**Supplementary Note: Residue changes in a minibinder against DNA polymerase III subunit chi**

Trp51 is the most distinctive feature of the site studied here, a broad aromatic side chain on a helix of the target, the chi subunit of DNA polymerase III from Syntrophobacteraceae. Around it lie the loop residues Ser54 to Pro60, with Phe58 prominent, the Pro74–Glu75 edge, and an acidic helix carrying Glu24 and Asp28. The binder is a 68-residue helical minibinder. In the starting model, its Lys38, Lys39 and Trp42 cover target Trp51, while its Arg57 and Arg61 pair with the acidic helix.

Target sequence: METQMLFVETTAQEQRRDLCRWVERFVDEGRRVFVWTGSTMSAQQLDGLLWSFSKQSFVPHRIVADPADGESAPEPVLIGWVLPSHGRLHVLVCDETPDLAAAPPCDVIVHFVPMDDPLKREGSRRLWTAAKEMGYAVRHVPKEPASSSANATRRVPSP

Starting binder sequence: QREERLKEFEEFLKENGISDEVISLLKEFAETNNFYLKKKAWEKMTEKEYEVMARKRKEFRGFLRLLQ

The two are predicted to dock like this:
Amino acid sequence: METQMLFVETTAQEQRRDLCRWVERFVDEGRRVFVWTGSTMSAQQLDGLLWSFSKQSFVPHRIVADPADGESAPEPVLIGWVLPSHGRLHVLVCDETPDLAAAPPCDVIVHFVPMDDPLKREGSRRLWTAAKEMGYAVRHVPKEPASSSANATRRVPSP
Amino acid sequence: QREERLKEFEEFLKENGISDEVISLLKEFAETNNFYLKKKAWEKMTEKEYEVMARKRKEFRGFLRLLQ
Repeated sequence: METQMLFVETTAQEQRRDLCRWVERFVDEGRRVFVWTGSTMSAQQLDGLLWSFSKQSFVPHRIVADPADGESAPEPVLIGWVLPSHGRLHVLVCDETPDLAAAPPCDVIVHFVPMDDPLKREGSRRLWTAAKEMGYAVRHVPKEPASSSANATRRVPSP
Repeated sequence: QREERLKEFEEFLKENGISDEVISLLKEFAETNNFYLKKKAWEKMTEKEYEVMARKRKEFRGFLRLLQ
């Protein structure tokens, strides 16, 4: 199966709130989401933010230290710093730049590009090239206007 | 009317088999905006309650928006 990789424009300040909104959209579409981050501290920060980023949101989630413990979890969203070594993910949402060689098979990978950070933009360009060489279908997603939250069922990355 | 909407929210939850303990936490969350109550309510849900809330997600979020 062909992996779709989304390169989502954001800013450094808004990245984690944009991450929460994208996670919510996938959950609204009935998808299971794995949120990957680089550390236990970052996972705890994302855990708290997913509960608090919007009063009307309800995004059930759980931190998993061992990805195997998440396979039977009822929550549609798992947060971890260790990628599963077996099986397939539906949606992988990356808080930090992923190592594509370590990523398990996924239907969708989401990478955030802070447009106000030239070094991270440069890194994202290299990641784009690497993703294409691995056979991923890469998509660029411009930053959405603030009023787009009502479009949870719309597929944004269509070219 | 907020009190009427809160009663409707409670009725929605009861009709879908959500326990009184979870309903109490969600009502207090709606009244206080204490986000830890939302988390605690989720932690108290049984597997059946999780499944119902996943299927009724849009309705649930609609009530929270009205209680804002």

Structures and outcomes alike are computed: a structure prediction model's interface score, not an assay, stands behind every verdict. Each candidate alters the running best, meaning the best-ranked design up to that point.

1. The first candidate carries Glu21Lys, on binder helix 2, where the glutamate has no steady contact with the target. Relative to the running best, the change is predicted to be strongly beneficial for binding, and it is carried forward. Lys21 makes no steady contact either. Binder Tyr50 shifts from target Pro74 to Pro76, and binder Arg57 now also lies against target Asp28. These contacts do not explain so large an effect; a more positive binder may suit the acidic parts of the site.

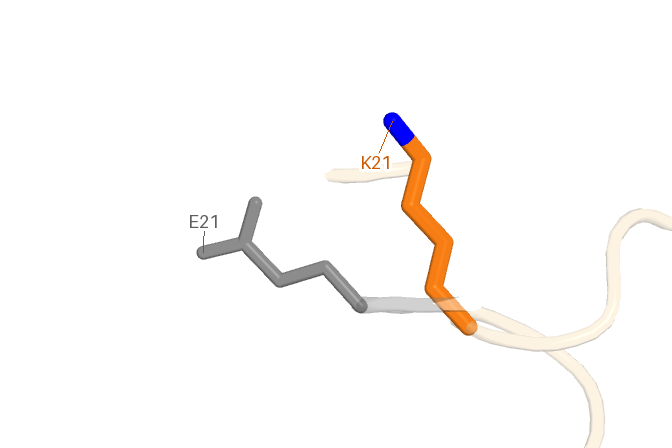
Close-up of Glu21Lys, with the old side chain in gray and the new one in orange; no target residue, which would be blue, is close enough to be drawn. The close-ups each come from a single predicted structure, whose polar contacts are dashed; only those that persist from model to model count as bonds in the text.

2. The next candidate carries Lys39Trp, on binder helix 3, where the lysine lies along target Trp51. Lys39Trp vs. the running best, predicted binding: large advantage to the running best, which stays unchanged. The model no longer places the binder with confidence, so no new contacts can be read. The bulk of the indole is a plausible cause.

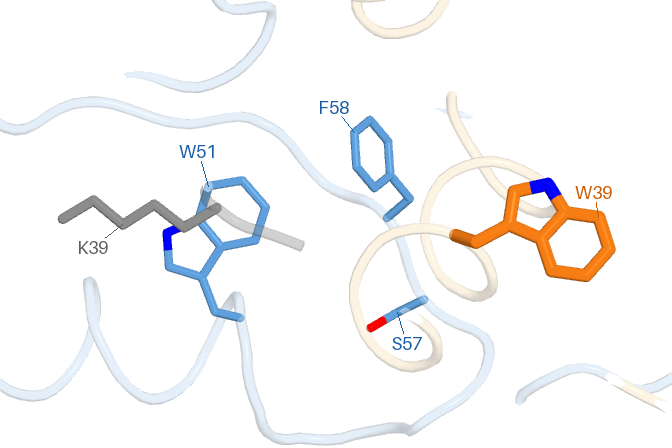
Close-up of Lys39Trp laid onto the earlier design's pose, with target Trp51, Ser57 and Phe58.

3. Lys38Glu alters the neighboring lysine, whose side chain hydrogen-bonds to the backbone of target Trp51, Ser54 and Ser57 and to the Ser57 side chain, and also covers Trp51 and Phe58. If this change is applied to the binder, binding is predicted to go down sharply; the running best is kept. Again no reliable placement emerges. A shorter, negatively charged side chain probably cannot replace the lysine's hydrogen bonds.

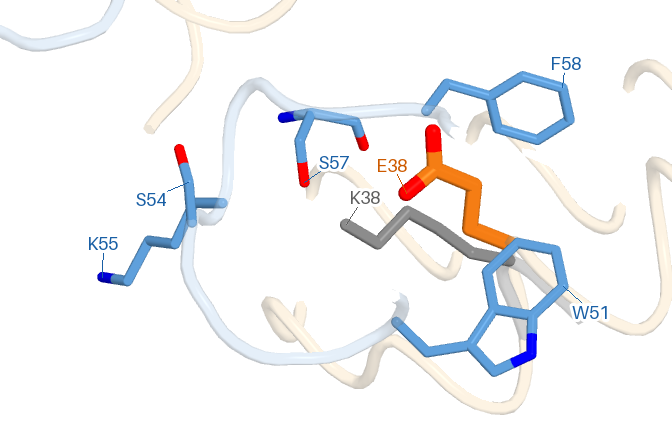
Close-up of Lys38Glu laid onto the earlier design's pose, with target Trp51, Ser54, Lys55, Ser57 and Phe58.

4. Tyr50His falls on binder helix 4, where the tyrosine rests against target Pro60 and Pro76. The change is predicted to be favorable for binding, and it joins the running best. His50 sits against target Pro74 instead. Elsewhere, binder Met53 reaches Phe58 and Arg61 hydrogen-bonds to the backbone of Gln56, while Phe35, Met45 and Arg57 each give up a contact. The smaller, more polar ring may fit this edge more easily.

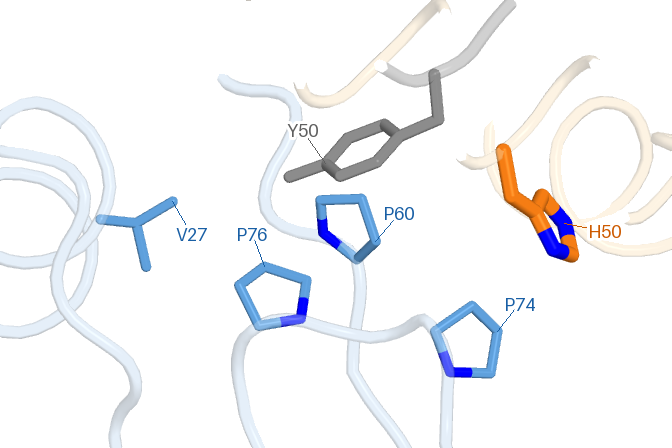
Close-up of Tyr50His, with target Val27, Pro60, Pro74 and Pro76.

5. Asn33Gly is in the loop before binder helix 3, where the asparagine lies against target Lys55. Next to the running best, the Asn33Gly variant is predicted to bind the target much worse, and it is set aside. Gly33 has no steady contact, and binder Arg61 loses its hydrogen bond to the Gln56 backbone, although Arg57 gains contact with Phe58. Glycine's added flexibility may loosen the loop.

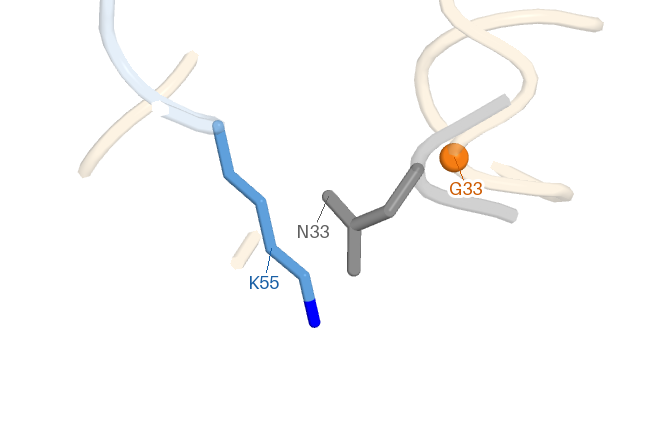
Close-up of Asn33Gly, with target Lys55.

6. Arg65His is on binder helix 5, where the arginine rests on target Gln56. Introducing this change is predicted to keep the binder's affinity about the same, and the running best stands. His65 still rests on Gln56, which suggests that this position does not depend on a full positive charge.

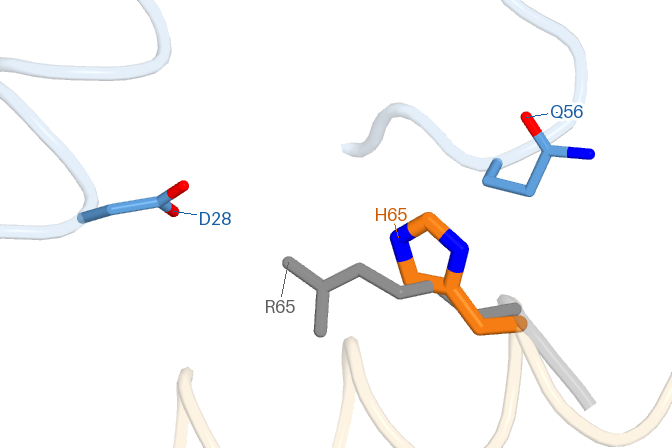
Close-up of Arg65His, with target Asp28 and Gln56.

7. Arg57Met + Leu64Gln changes two residues of binder helix 5. Arg57 lies against target Val27, forms a salt bridge with Asp28 and hydrogen-bonds to the backbone of Phe58; Leu64 covers Gln56. The pair is likely, relative to the running best, to be highly detrimental to binding, so neither change is kept. Met57 touches Phe58 and Pro60, and Gln64 only grazes Gln56 and Phe58. Uncharged methionine cannot form the salt bridge, but the two effects are not separated.

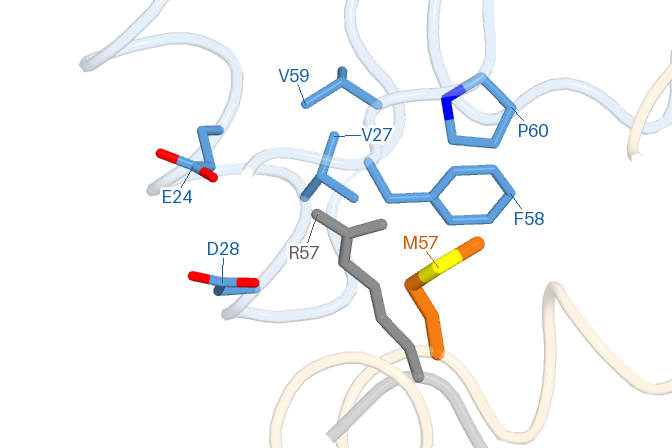
Close-up of Arg57Met, with target Glu24, Val27, Asp28, Phe58, Val59 and Pro60.

8. Lys39Glu returns to the lysine lying along target Trp51. Lys39Glu vs. the running best, predicted binding: advantage to the running best, which is retained. Glu39 still touches Trp51 but now sits near Asp47, another negative charge, and this repulsion is a likely cost. Binder Phe35, Lys38 and Arg61 also each lose a contact.

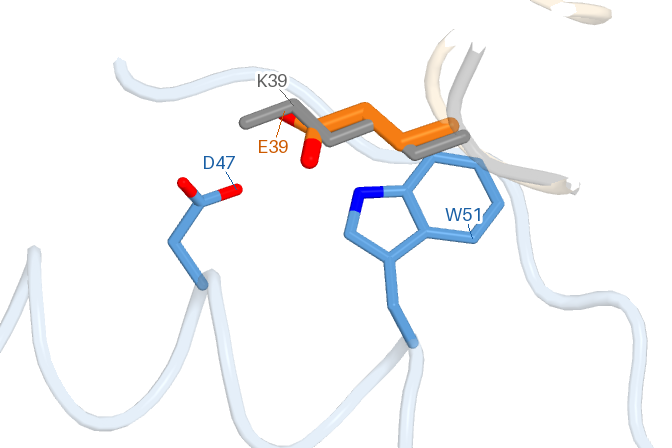
Close-up of Lys39Glu, with target Asp47 and Trp51.

9. Trp42Ser + Gln68Arg joins a change on binder helix 3 to one in the C-terminal tail. Trp42 covers target Trp51, Phe58, Pro60, Pro74 and Glu75 and hydrogen-bonds to Glu75; Gln68 has only light contact with Lys55 and Gln56. If both changes are applied, binding is predicted to go down sharply, and the running best remains. The model finds no dependable placement. Serine is probably too small to cover this surface, though the share of Gln68Arg is unknown.

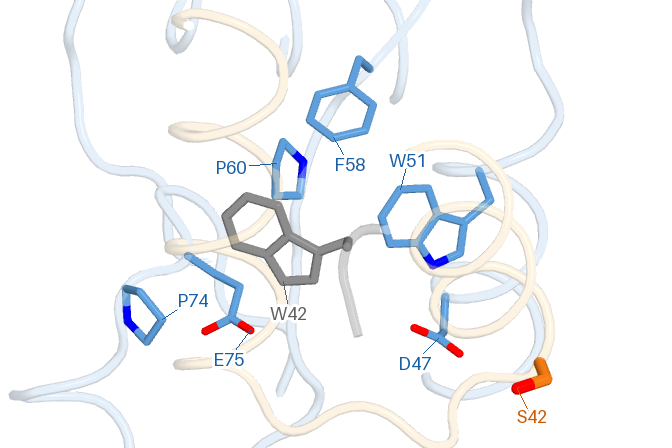
Close-up of Trp42Ser laid onto the earlier design's pose, with target Asp47, Trp51, Phe58, Pro60, Pro74 and Glu75.

10. Met45Tyr alters a binder loop residue that just reaches target Phe58. The change is predicted to be highly unfavorable for binding, and it is not adopted. The placement becomes uncertain, so no contact of Tyr45 can be trusted. A bulkier, more rigid side chain may not fit here.

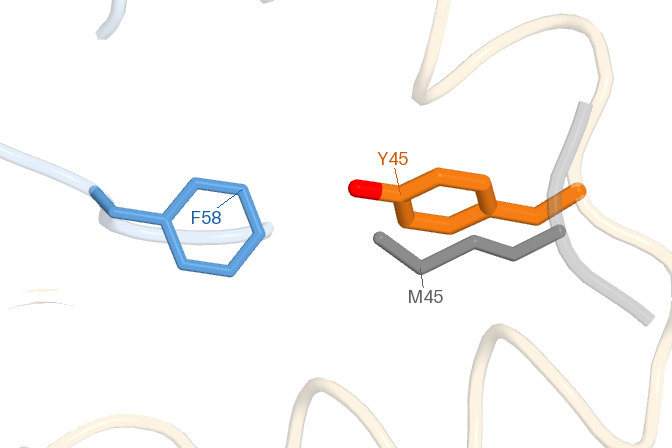
Close-up of Met45Tyr, with target Phe58.

11. Phe60Tyr + Arg61Val affects neighbors on binder helix 5. Phe60 stacks against target Phe58; Arg61 forms salt bridges with Glu24 and Asp28 and hydrogen-bonds to the backbone of Gln56. Next to the running best, this variant is predicted to bind the target much worse, and it is dropped. Tyr60 keeps Phe58, whereas Val61 only skims Gln56 and Phe58. Binder Arg57 picks up a salt bridge with Glu24. The loss of charge at position 61 is a likely contributor, though the pair is untested apart.

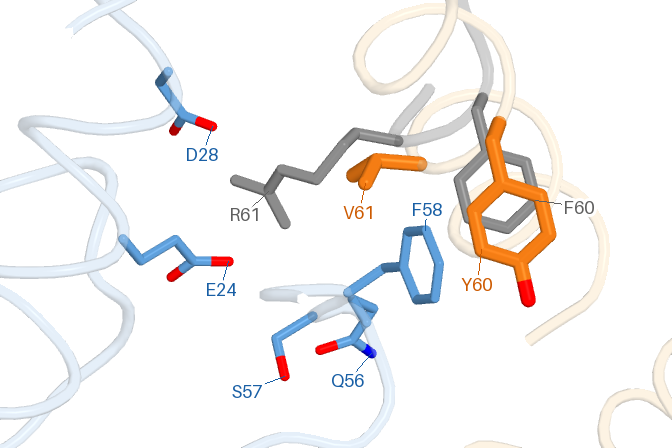
Close-up of Arg61Val and Phe60Tyr, with target Glu24, Asp28, Gln56, Ser57 and Phe58.

12. Phe29Glu, on binder helix 2, replaces a phenylalanine in slight contact with target Lys55. Introducing it is predicted to lower the binder's affinity, and the running best does not change. Glu29 touches Lys55 just as lightly, with no salt bridge seen. Binder Lys39 gains one with Asp47, but Trp42 loses its hydrogen bond to Glu75. The local contacts explain little; lost hydrophobic surface may matter.

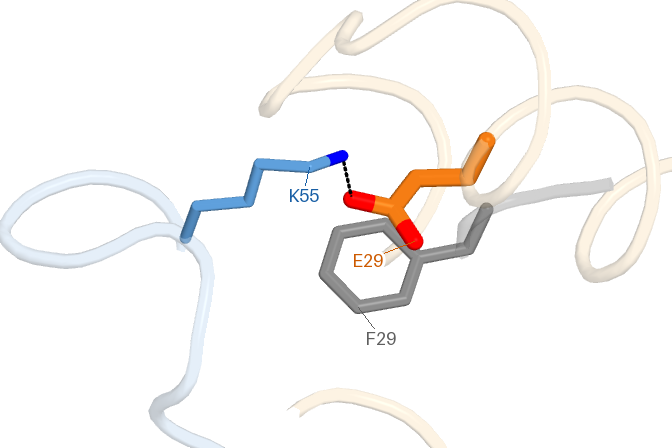
Close-up of Phe29Glu, with target Lys55.

13. Phe35Tyr + Trp42His alters two aromatic residues of binder helix 3. Phe35 lies against target Trp51 and Ser52; Trp42 makes the broad contacts described above. The pair is likely, relative to the running best, to be beneficial for binding, and both changes are carried forward. Tyr35 keeps Ser52, and His42 keeps Trp51, Pro60, Glu75 and the Glu75 hydrogen bond. Binder Leu26 and Met45 now reach Phe58, and Phe29 settles on Lys55, while Asn33 and Arg65 lose their contacts. The smaller ring at 42 may let neighbors move in, but the credit cannot be divided.

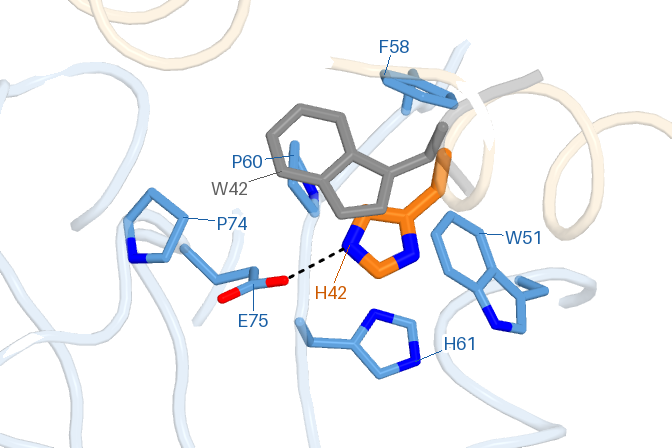
Close-up of Trp42His, with target Trp51, Phe58, Pro60, His61, Pro74 and Glu75.

14. His50Phe revisits helix 4 of the binder, where the histidine lies against target Pro74 and Glu75. His50Phe vs. the running best, predicted binding: advantage to the running best, which holds. Phe50 keeps both contacts and adds Pro60, so contact alone does not account for the result. A larger, nonpolar ring may be less suited to a spot beside a glutamate.

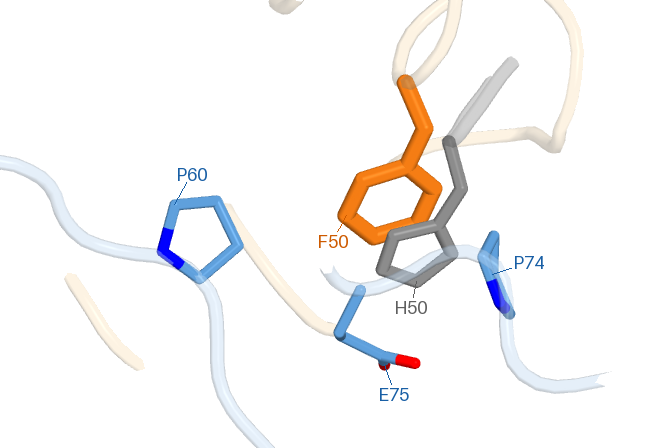
Close-up of His50Phe, with target Pro60, Pro74 and Glu75.

15. Lys39Ser + Ala54Met pairs the lysine on target Trp51 with a helix 4 alanine that has no steady contact. If both changes are applied, binding is predicted to go down, and neither is retained. Ser39 still touches Trp51, and Met54 reaches Pro60 and Pro76, but binder His50 loses Glu75. Serine lacks lysine's length and charge, a possible cause that the pairing leaves unproven.

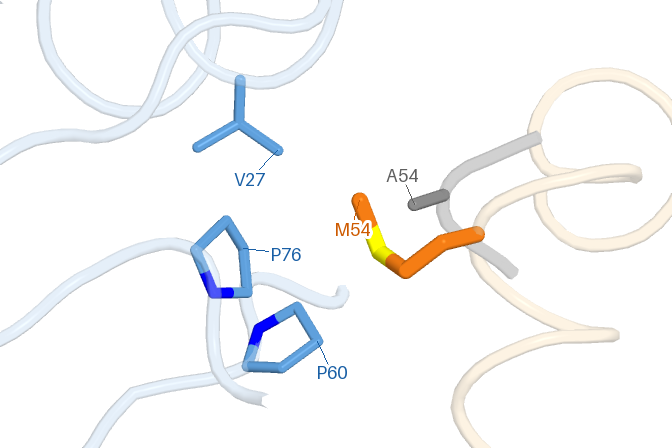
Close-up of Ala54Met, with target Val27, Pro60 and Pro76.

16. Glu47His is on binder helix 4, where the glutamate makes marginal contact with target Pro74. The change is predicted to be neutral for binding, and the running best is left as it is. His47 rests more firmly on Pro74, but this contact at the rim seems to add little.

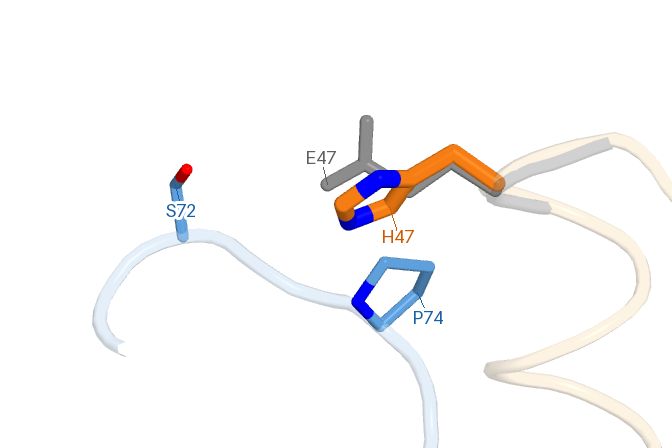
Close-up of Glu47His, with target Ser72 and Pro74.

17. His42Tyr changes the histidine that touches target Trp51, Pro60 and Glu75 and hydrogen-bonds to Glu75. Next to the running best, the His42Tyr variant is predicted to bind the target much worse, and it is rejected. Tyr42 keeps all of these contacts and adds Phe58, yet binder Leu26, Phe29 and Met45 lose theirs. The larger ring may crowd out these neighbors.

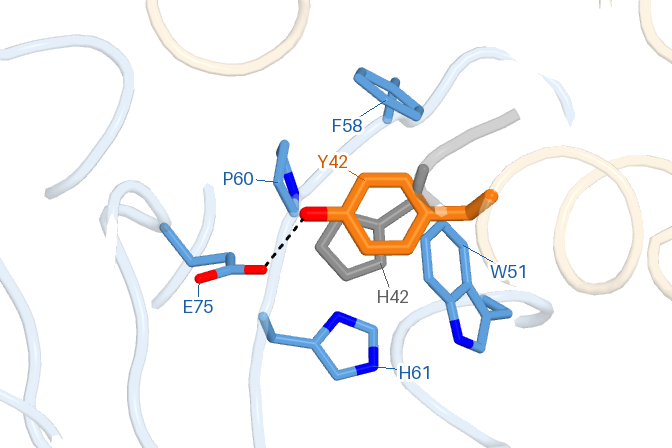
Close-up of His42Tyr, with target Trp51, Phe58, Pro60, His61 and Glu75.

18. Lys38Ile alters the lysine that hydrogen-bonds to the backbone of target Trp51, Ser54 and Ser57. Introducing it is predicted to lower the binder's affinity, and the running best stands. Ile38 still covers Trp51 and Phe58 but has no polar group to replace those hydrogen bonds, which probably outweighs new salt bridges from binder Lys39 to Asp47 and Glu47 to Arg62.

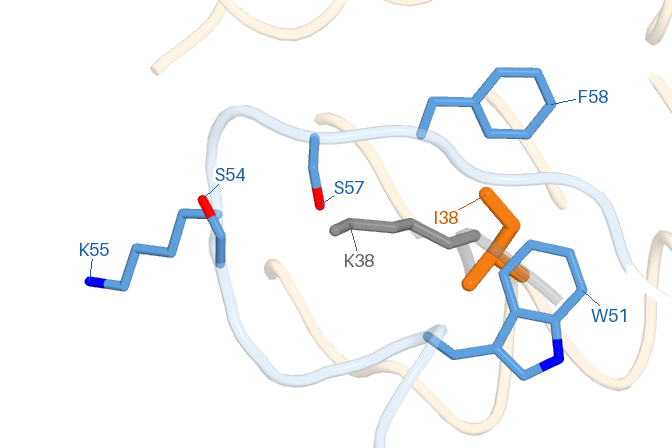
Close-up of Lys38Ile, with target Trp51, Ser54, Lys55, Ser57 and Phe58.

The best design overall is therefore the candidate from paragraph 13, which carries Glu21Lys, Tyr50His, Phe35Tyr and Trp42His. It is predicted to bind far better than the starting design.

Final binder sequence: QREERLKEFEEFLKENGISDKVISLLKEFAETNNYYLKKKAHEKMTEKEHEVMARKRKEFRGFLRLLQ

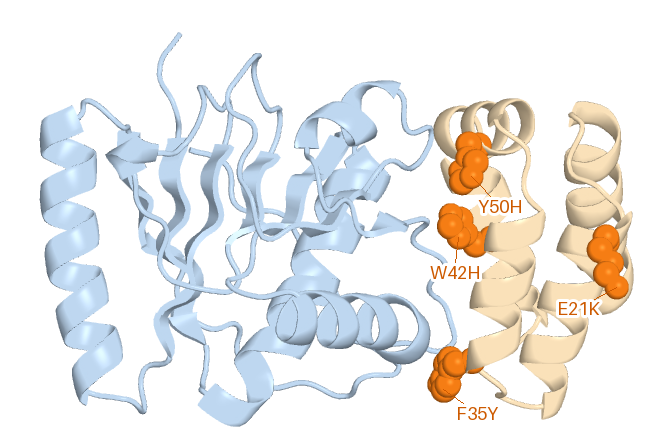
The whole final complex, with the target in pale blue, the binder in pale orange, and the side chains that differ from the start as orange spheres.

What this target wants, as far as the predictions go, is a helix laid over Trp51 and basic residues facing its acidic helix. Binder position 38 favors lysine, which combines contact with Trp51 and Phe58 with hydrogen bonds to the loop backbone; glutamate and isoleucine both fare worse. Position 39 also favors lysine over tryptophan and glutamate, and probably over serine, which was tried only in a pair. At position 42, a medium-sized ring that can hydrogen-bond to Glu75 seems best: tyrosine is predicted to be much worse than histidine, while the gain from replacing tryptophan came together with Phe35Tyr. At position 50, histidine is favored over tyrosine and phenylalanine. Arginines at 57 and 61 pair with Asp28 and Glu24, and losing either coincides with a large predicted drop, though always alongside a second change. The predictions advise against glycine at 33, tyrosine at 45 and glutamate at 29, while positions 47 and 65 tolerate histidine. More contact is not a reliable guide, since bulkier rings at 42 and 50 gain contacts and still rank lower.